# Fitting a minibinder to a PPOX class F420-dependent oxidoreductase

Our target is a PPOX class F420-dependent oxidoreductase, with this sequence: MASIPESFHDLFERETYAHFATVMPDGTPQVTPVWVDYDVEADRVLVNTARGRRKEQNASRDPKVGLSMVDPDDPYRFVSVRGEVDELTEEGAVEHINELARRYMDAEEYPGLDEEEGARVQIRIRPDDVAAGGAD

Our starting design is a 67-residue minibinder: SRAARLRARVRALAREILALRKSKAPGAKKRLQEALRAFHKTSKQLREETGGKEDLREVSLGVDDIF

A model of the two together, with the target as the first chain:
């Protein structure tokens, strides 16, 4: 079973930045820093973005993705995920980016949402392979 | 040109956002929210001015990728 070990769930409850890898049209990887979340009940890693962003276009076309994150207080404590996007949805995405804004920015709402061109989307990633190290 | 001014503004806002996210100064969080709001508005104006052809990743110094 490829789930995030419970002893590493705290990394998804803090202001931990993840590096998110998606596949470009020419097959090369694009890697960018992102805010990240984990839906424990569904066993899905979550990334919030907007329609028209490169990572959204890449993930919509090719579901193969990777994600890596390191404990900001311990560089040897990490979670790495190889997986596939199994849902890219606008449903609940605004509520989700607002929740992330509270966590990462201490903001009640994500600022300037009404000024963005693309609708918010939640990328839901099924973890196929999980590596977690540095803490048991 | 208007496009050039908008690019410069987007870049300036991106620098401000990156600086503010590390700040512990009073009011920094509110200023960050204001800067993000302005960044999205200005980026939209730049894209409209250039017919949707502007690649914002370089101009935004990566801010567009984080948020």
């Amino acid at each position: 079973m490829a789930s995030i070990p419970e002893s590493f769930h705290d990394l998804f409850e803090r202001e931990t930045y993840a590096h998110f890898a998606t596949v470009m049209p020419d097959g090369t990887p694009q890697v960018t820093p992102v805010w990240v979340d984990y839906d424990v009940e569904a066993d899905r890693v979550l990334v919030n973005t907007a329609r028209g962003r490169r990572k959204e276009q890449n993930a919509s076309r090719d579901p193969k993705v990777g994600l890596s994150m390191v404990d900001p207080d311990d560089p040897y404590r990490f979670v790495s995920v190889r997986g596939e996007v199994d849902e890219l949805t606008e449903e609940g995405a605004v509520e989700h980016i607002n929740e992330l804004a509270r966590r990462y920015m201490d903001a009640e709402e994500y600022p300037g949402l009404d000024e963005e061109e693309g609708a918010r989307v939640q990328i839901r990633i099924r973890p196929d392979d999980v590596a977690a190290g540095g803490a048991d | 040109s208007r496009a050039a001014r908008l690019r410069a503004r987007v870049r300036a806002l991106a620098r401000e956002i990156l600086a503010l996210r590390k700040s512990k100064a009073p009011g920094a969080k509110k200023r960050l929210q204001e800067a993000l709001r302005a960044f999205h508005k200005t980026s939209k104006q730049l894209r409209e001015e250039t017919g949707g052809k502007e690649d914002l990743r370089e101009v935004s110094l990566g801010v567009d990728d984080i948020f």

Let's look at the site. The target offers aromatic and nonpolar surface at Y17, P33, W35, Y104, M105, Y110 and P111. It also has a basic stretch, R53 to K55, and acidic groups including E15, D106 and E115 to E117.

Every structure and binding effect here is computed rather than measured, and could be mistaken. Each variant is built on the best design so far, the current lead, and compared with it. At first that is the starting design, which cannot be placed on the target with confidence.

## The binder's second helix and C-terminal loop

We begin with R47K in helix 2 and F67D at the tip of the C-terminal loop. Without a reliable starting pose, we can't say what either old residue touches. Predicted affinity for this pair: compromised. The variant has no dependable pose either, so contacts don't explain the loss, and we can't assign it to one substitution. The starting design stays.

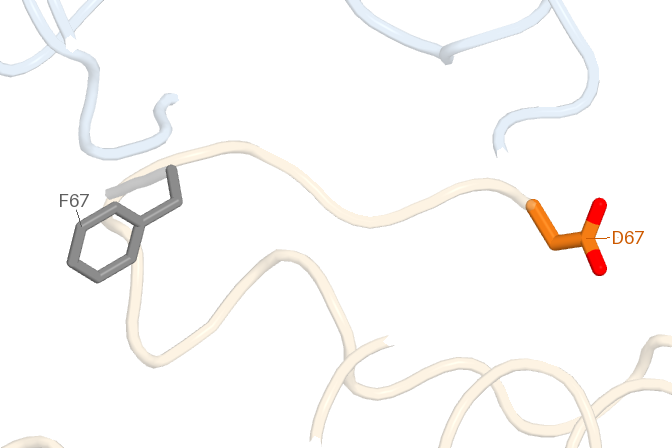
F67D, with the old binder laid onto the new pose, the old side chain gray and the new one orange; target residues are blue in close-ups, but none is near enough to draw here. Throughout, dashed lines are the polar contacts of just the one model drawn; some don't hold up in repeat predictions, and the text doesn't count them.

Next come R47F, which puts a ring on helix 2, and D64E, which lengthens an acidic side chain in the loop. The old contacts are again unknown. What the pair does to predicted binding is leave it about as it is. The placement remains uncertain, and neither substitution is kept.

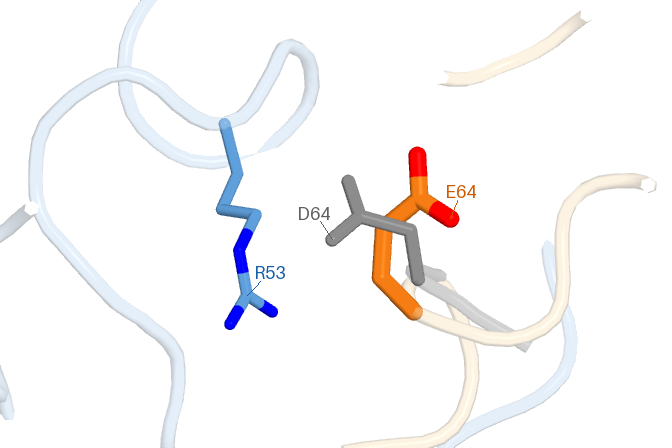
D64E, shown with target R53.

Now take L36G and R37L, neighbours in helix 2 with no established partners yet. Here's the takeaway: modelled binding deteriorates. Glycine tends to destabilize helices, which might contribute, but we have no trustworthy contacts and the two effects aren't separated. Both are dropped.

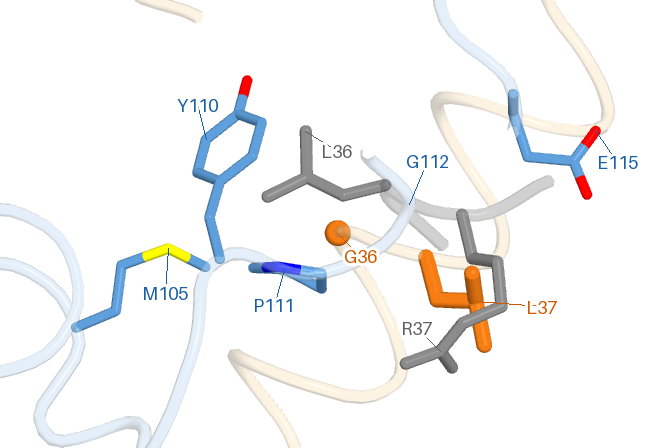
L36G and R37L, with target M105, Y110, P111, G112 and E115.

What about D64E alone, in that same unplaced loop? Carrying it, the binder is predicted to bind much like the current lead. An extra methylene with the same charge doesn't settle the pose, and we keep D64.

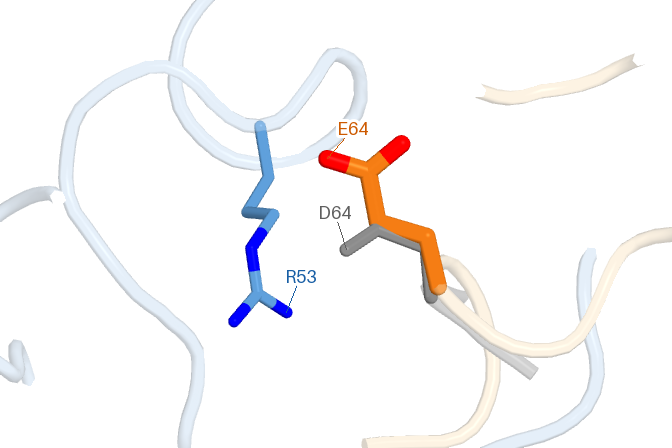
D64E as a single substitution, beside target R53.

Back in helix 2, R37Y exchanges a positive side chain, whose partners we can't assign, for an aromatic one. When it is introduced, the computed complex is about as tight as before. There is still no reliable geometry to interpret, so R37 stays.

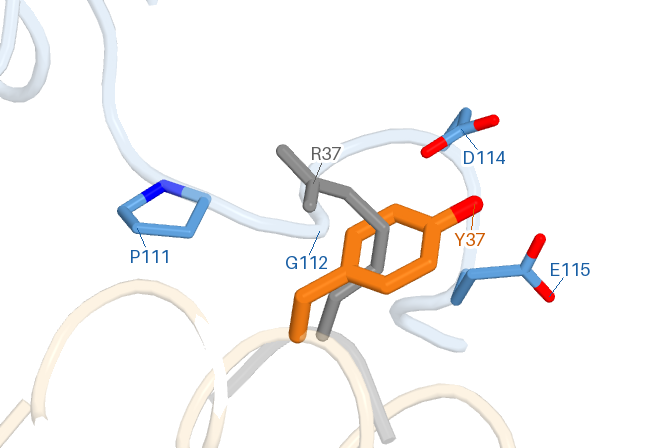
R37Y, with target P111, G112, D114 and E115.

The next variant combines K44H in helix 2 with D65A in the loop, replacing two charged residues whose contacts are undetermined. Expected affinity: reduced. With neither design confidently placed, the cause is unclear, and we set both substitutions aside.

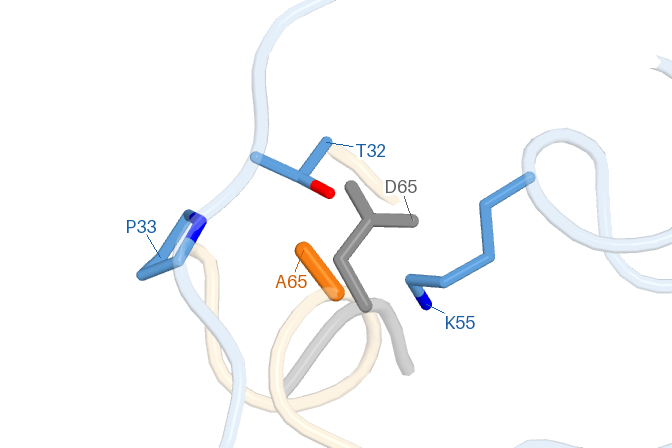
D65A, with target T32, P33 and K55.

D64L replaces the loop aspartate, still without a known partner, with a nonpolar side chain of similar shape. What this does to predicted binding is strengthen it. We now have a pose to read: L64 lies against target R53 and hydrogen-bonds to it through the binder's backbone. Leucine may help the loop settle there, though we have no earlier pose to compare. This variant becomes the current lead.

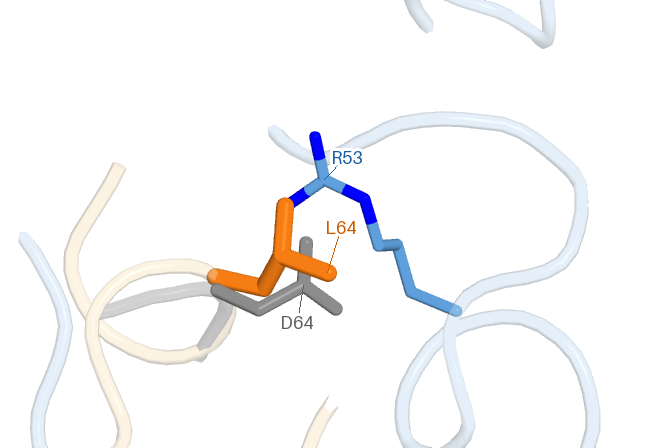
D64L, beside target R53.

From there, L64Y puts a larger, aromatic side chain where leucine meets target R53. The takeaway: computed binding holds steady. Y64 also rests against that arginine and hydrogen-bonds to it, so the two residues seem to do comparable jobs. We keep leucine.

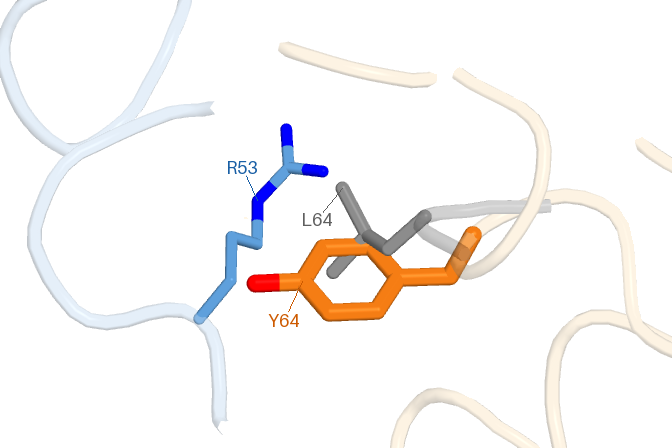
L64Y, beside target R53.

## The binder's first helix and the loop after it

Now we pair A14S in helix 1 with K22P in the following loop. Neither old residue has a consistent contact with the target. Carrying both, the binder is predicted to bind far better than the current lead.

The new residues show little: S14 still has no steady partner, and P22 only grazes target Y104. The larger changes are along helix 2. Binder K29 gains a salt bridge to target E15, and binder K29 and Q33 both come to rest against target M105. Meanwhile binder R37 loses its contact with target G112 and its salt bridge to target D114, and binder H40 leaves target E115.

Proline restricts the backbone, so it may reshape the loop and shift how helix 2 sits. That is an inference, and the credit belongs to the pair. Both go forward with L64.

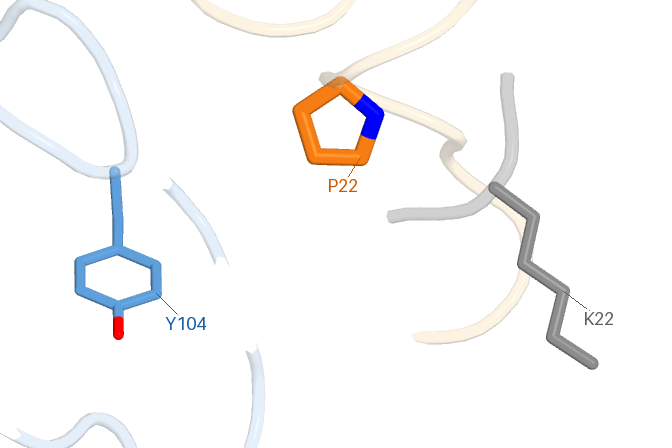
K22P and target Y104, with the old binder laid onto the new pose.

## The target's basic stretch

In helix 3, binder R57 lies against target R54, putting like charges close together. R57E reverses the binder's charge there. When it is introduced, the modelled complex is essentially no different in strength. E57 contacts target R53 and R54 and hydrogen-bonds to the backbone of R54, but no salt bridge appears. Perhaps the original repulsion costs little, since long, flexible side chains can adjust. R57 stays.

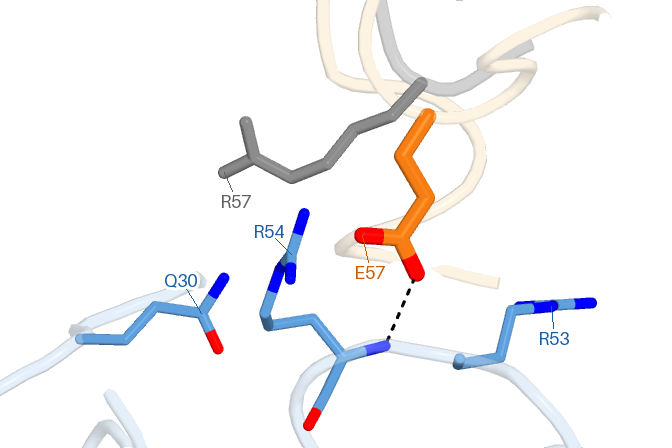
R57E, with target Q30, R53 and R54.

L64E puts an acid where leucine touches target R53 and makes its backbone hydrogen bond. Predicted affinity: about unaltered. E64 keeps both interactions. Elsewhere, binder I66 picks up target Y17, and the like charges of binder R57 and target R54 are no longer close.

Notice that glutamate doesn't help the starting design, yet it matches leucine here. So we can't conclude that position 64 must be nonpolar. Its side chain may matter less once the rest of the interface is established. We continue with L64.

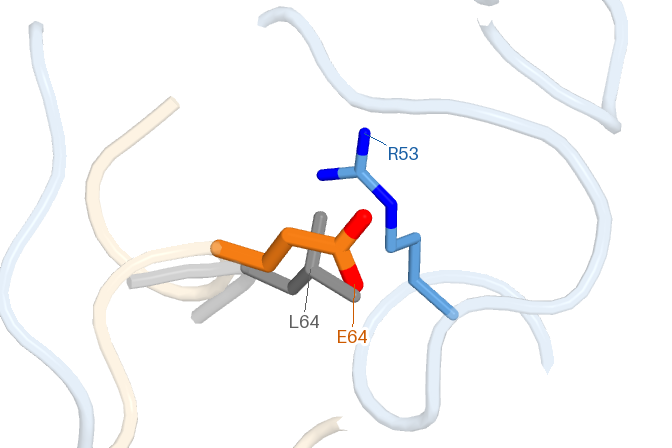
L64E, beside target R53.

## Around the target's W35 and M105

The binder's last residue, F67, nestles against target W35, M105 and Y110, while its backbone hydrogen-bonds to target R120. F67S swaps its ring for a small hydroxyl. Here's the takeaway: predicted binding deteriorates sharply.

S67 still touches target W35 and Y110 and keeps the bond to R120. It even adds hydrogen bonds to target Y110 and, through its backbone, R53. Binder I66 gains contact with target Y17 and a backbone-to-backbone bond with target W35, and binder H40 regains target E115.

But look at target M105: it loses its packing with binder positions 67 and 29, and its backbone loses the hydrogen bond from binder Q33. The salt bridge from binder K29 to target E15 goes too. The ring probably completes a nonpolar cluster that extra polar contacts can't replace. We keep F67.

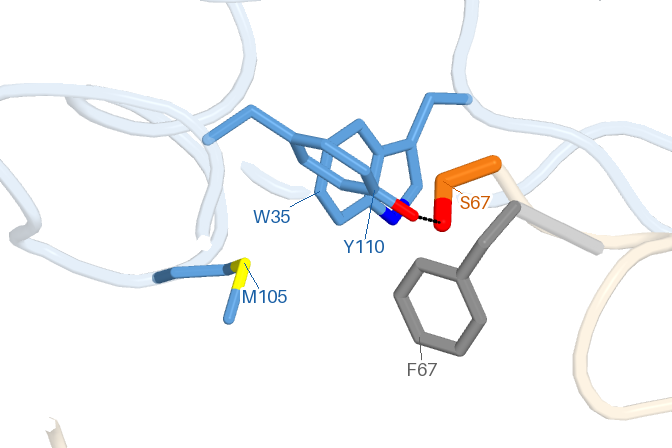
F67S, with target W35, M105 and Y110.

Binder K29 forms salt bridges with target E15 and D106 and lies along M105 and D106. K29R preserves the charge but changes its shape. Carrying it, the binder is expected to bind far worse than the current lead. R29 still reaches target E15 and M105, but the D106 interactions disappear, and binder Q33 no longer packs against target M105. Arginine's broad head group may fit this spot less well than lysine's compact amine. K29 stays.

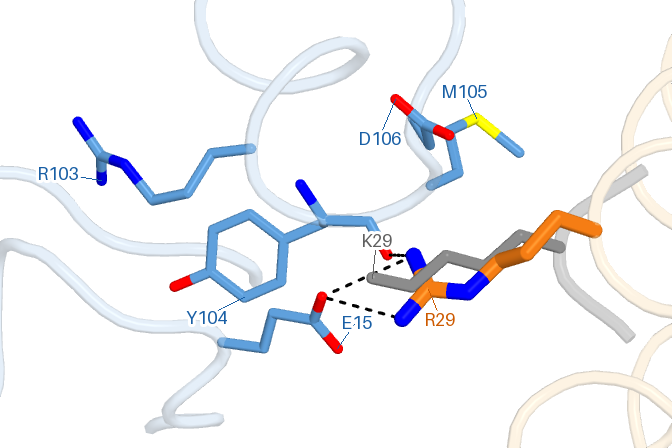
K29R, with target E15, R103, Y104, M105 and D106.

Next, R37H comes with F67M. Binder R37 currently touches target P111, and F67 has its ring against target W35, M105 and Y110 and its backbone bonded to R120. When the pair is introduced, the predicted complex is much weaker. The binder can no longer be placed reliably, so there are no new contacts to read. A need for the ring would fit the F67S result, but R37H may contribute too. Neither is kept.

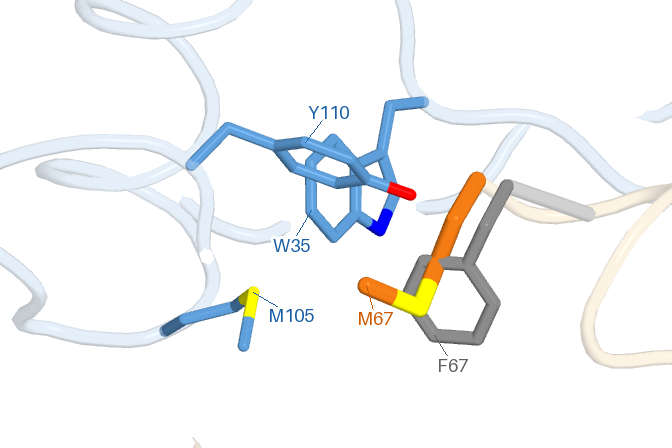
F67M, with target W35, M105 and Y110.

## Around the target's Y17 and E15

R21Y changes a helix 1 arginine that has no persistent contact with the target. What this substitution does to modelled binding is strengthen it. Y21 packs against target Y17, and in the C-terminal loop the backbone of binder D65 gains a hydrogen bond to target T32. The likely benefit is that an aromatic contact recruits a previously idle position into the interface. This variant becomes the current lead.

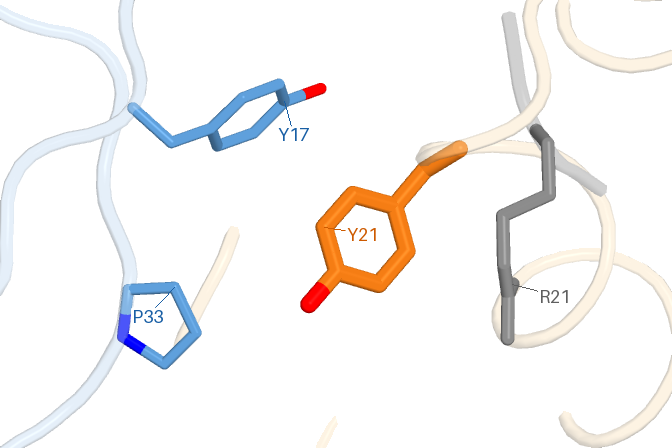
R21Y with target Y17 and P33, the old binder laid onto the new pose.

On that background we combine K29R and L32A. Binder K29 bridges to target E15 and D106 and lies along M105 and D106, while binder L32 also touches target M105. Predicted affinity for the pair: severely compromised.

This time R29 keeps both salt bridges and adds a hydrogen bond to the backbone of target Y104. Yet binder positions 29, 32 and 33 all stop packing against target M105, and binder D65 loses its bond to target T32. New contacts from binder R37 to target G112 and from binder H40 to target E115 don't compensate.

Both K29R variants disturb the packing around target M105, which suggests that charge pairing alone is insufficient. Since K29R is costly by itself on the previous lead, we can't tell how much L32A adds. Both are dropped.

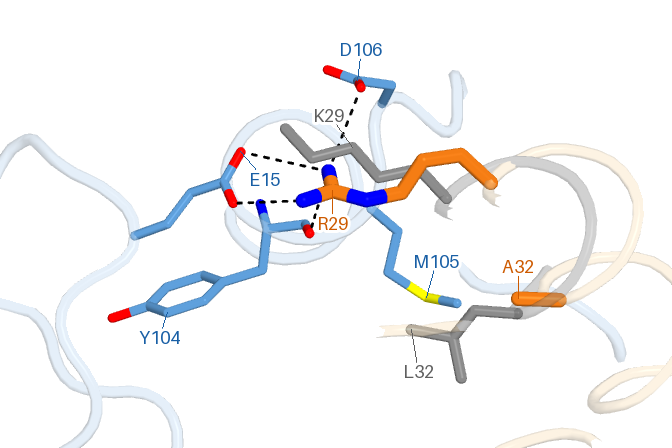
K29R and L32A, with target E15, Y104, M105 and D106.

## The whole interface

The best design overall carries A14S, R21Y, K22P and D64L. It has a confidently modelled interface and is predicted to bind far better than the start.

Here is its sequence: SRAARLRARVRALSREILALYPSKAPGAKKRLQEALRAFHKTSKQLREETGGKEDLREVSLGVLDIF

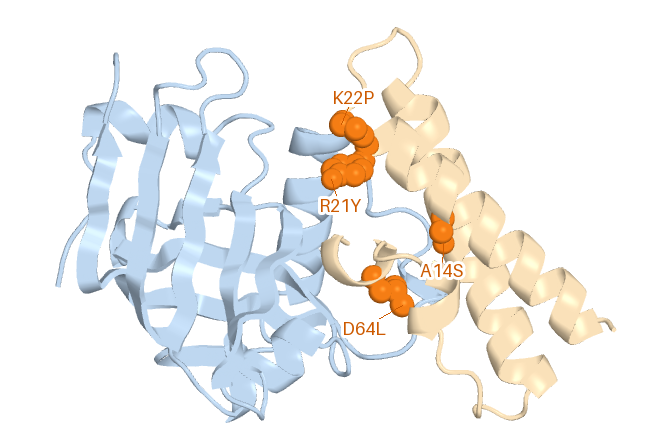
The final complex, with the target pale blue, the binder pale orange and the side chains that differ from the start as orange spheres.

So what does this target want? The predictions favor close packing around its M105, supplied by binder K29, L32, Q33 and F67. They prefer phenylalanine at 67, also meeting target W35 and Y110, and lysine at 29, pairing with target E15 and D106. They reward tyrosine at 21 against target Y17, and S14 with P22 as a pair. At 64, beside target R53, leucine is favored over aspartate, while tyrosine and glutamate each match leucine in the leads where they replace it.

The final model also places binder L36 and H40 against target Y110, and pairs binder K44 and R47 with target E115 and E117 respectively, though no variant isolates their contributions.

The predictions argue against serine at 67, arginine at 29, and R37H combined with F67M. More broadly, they favor preserving the fit around target M105 over adding hydrogen bonds at its expense.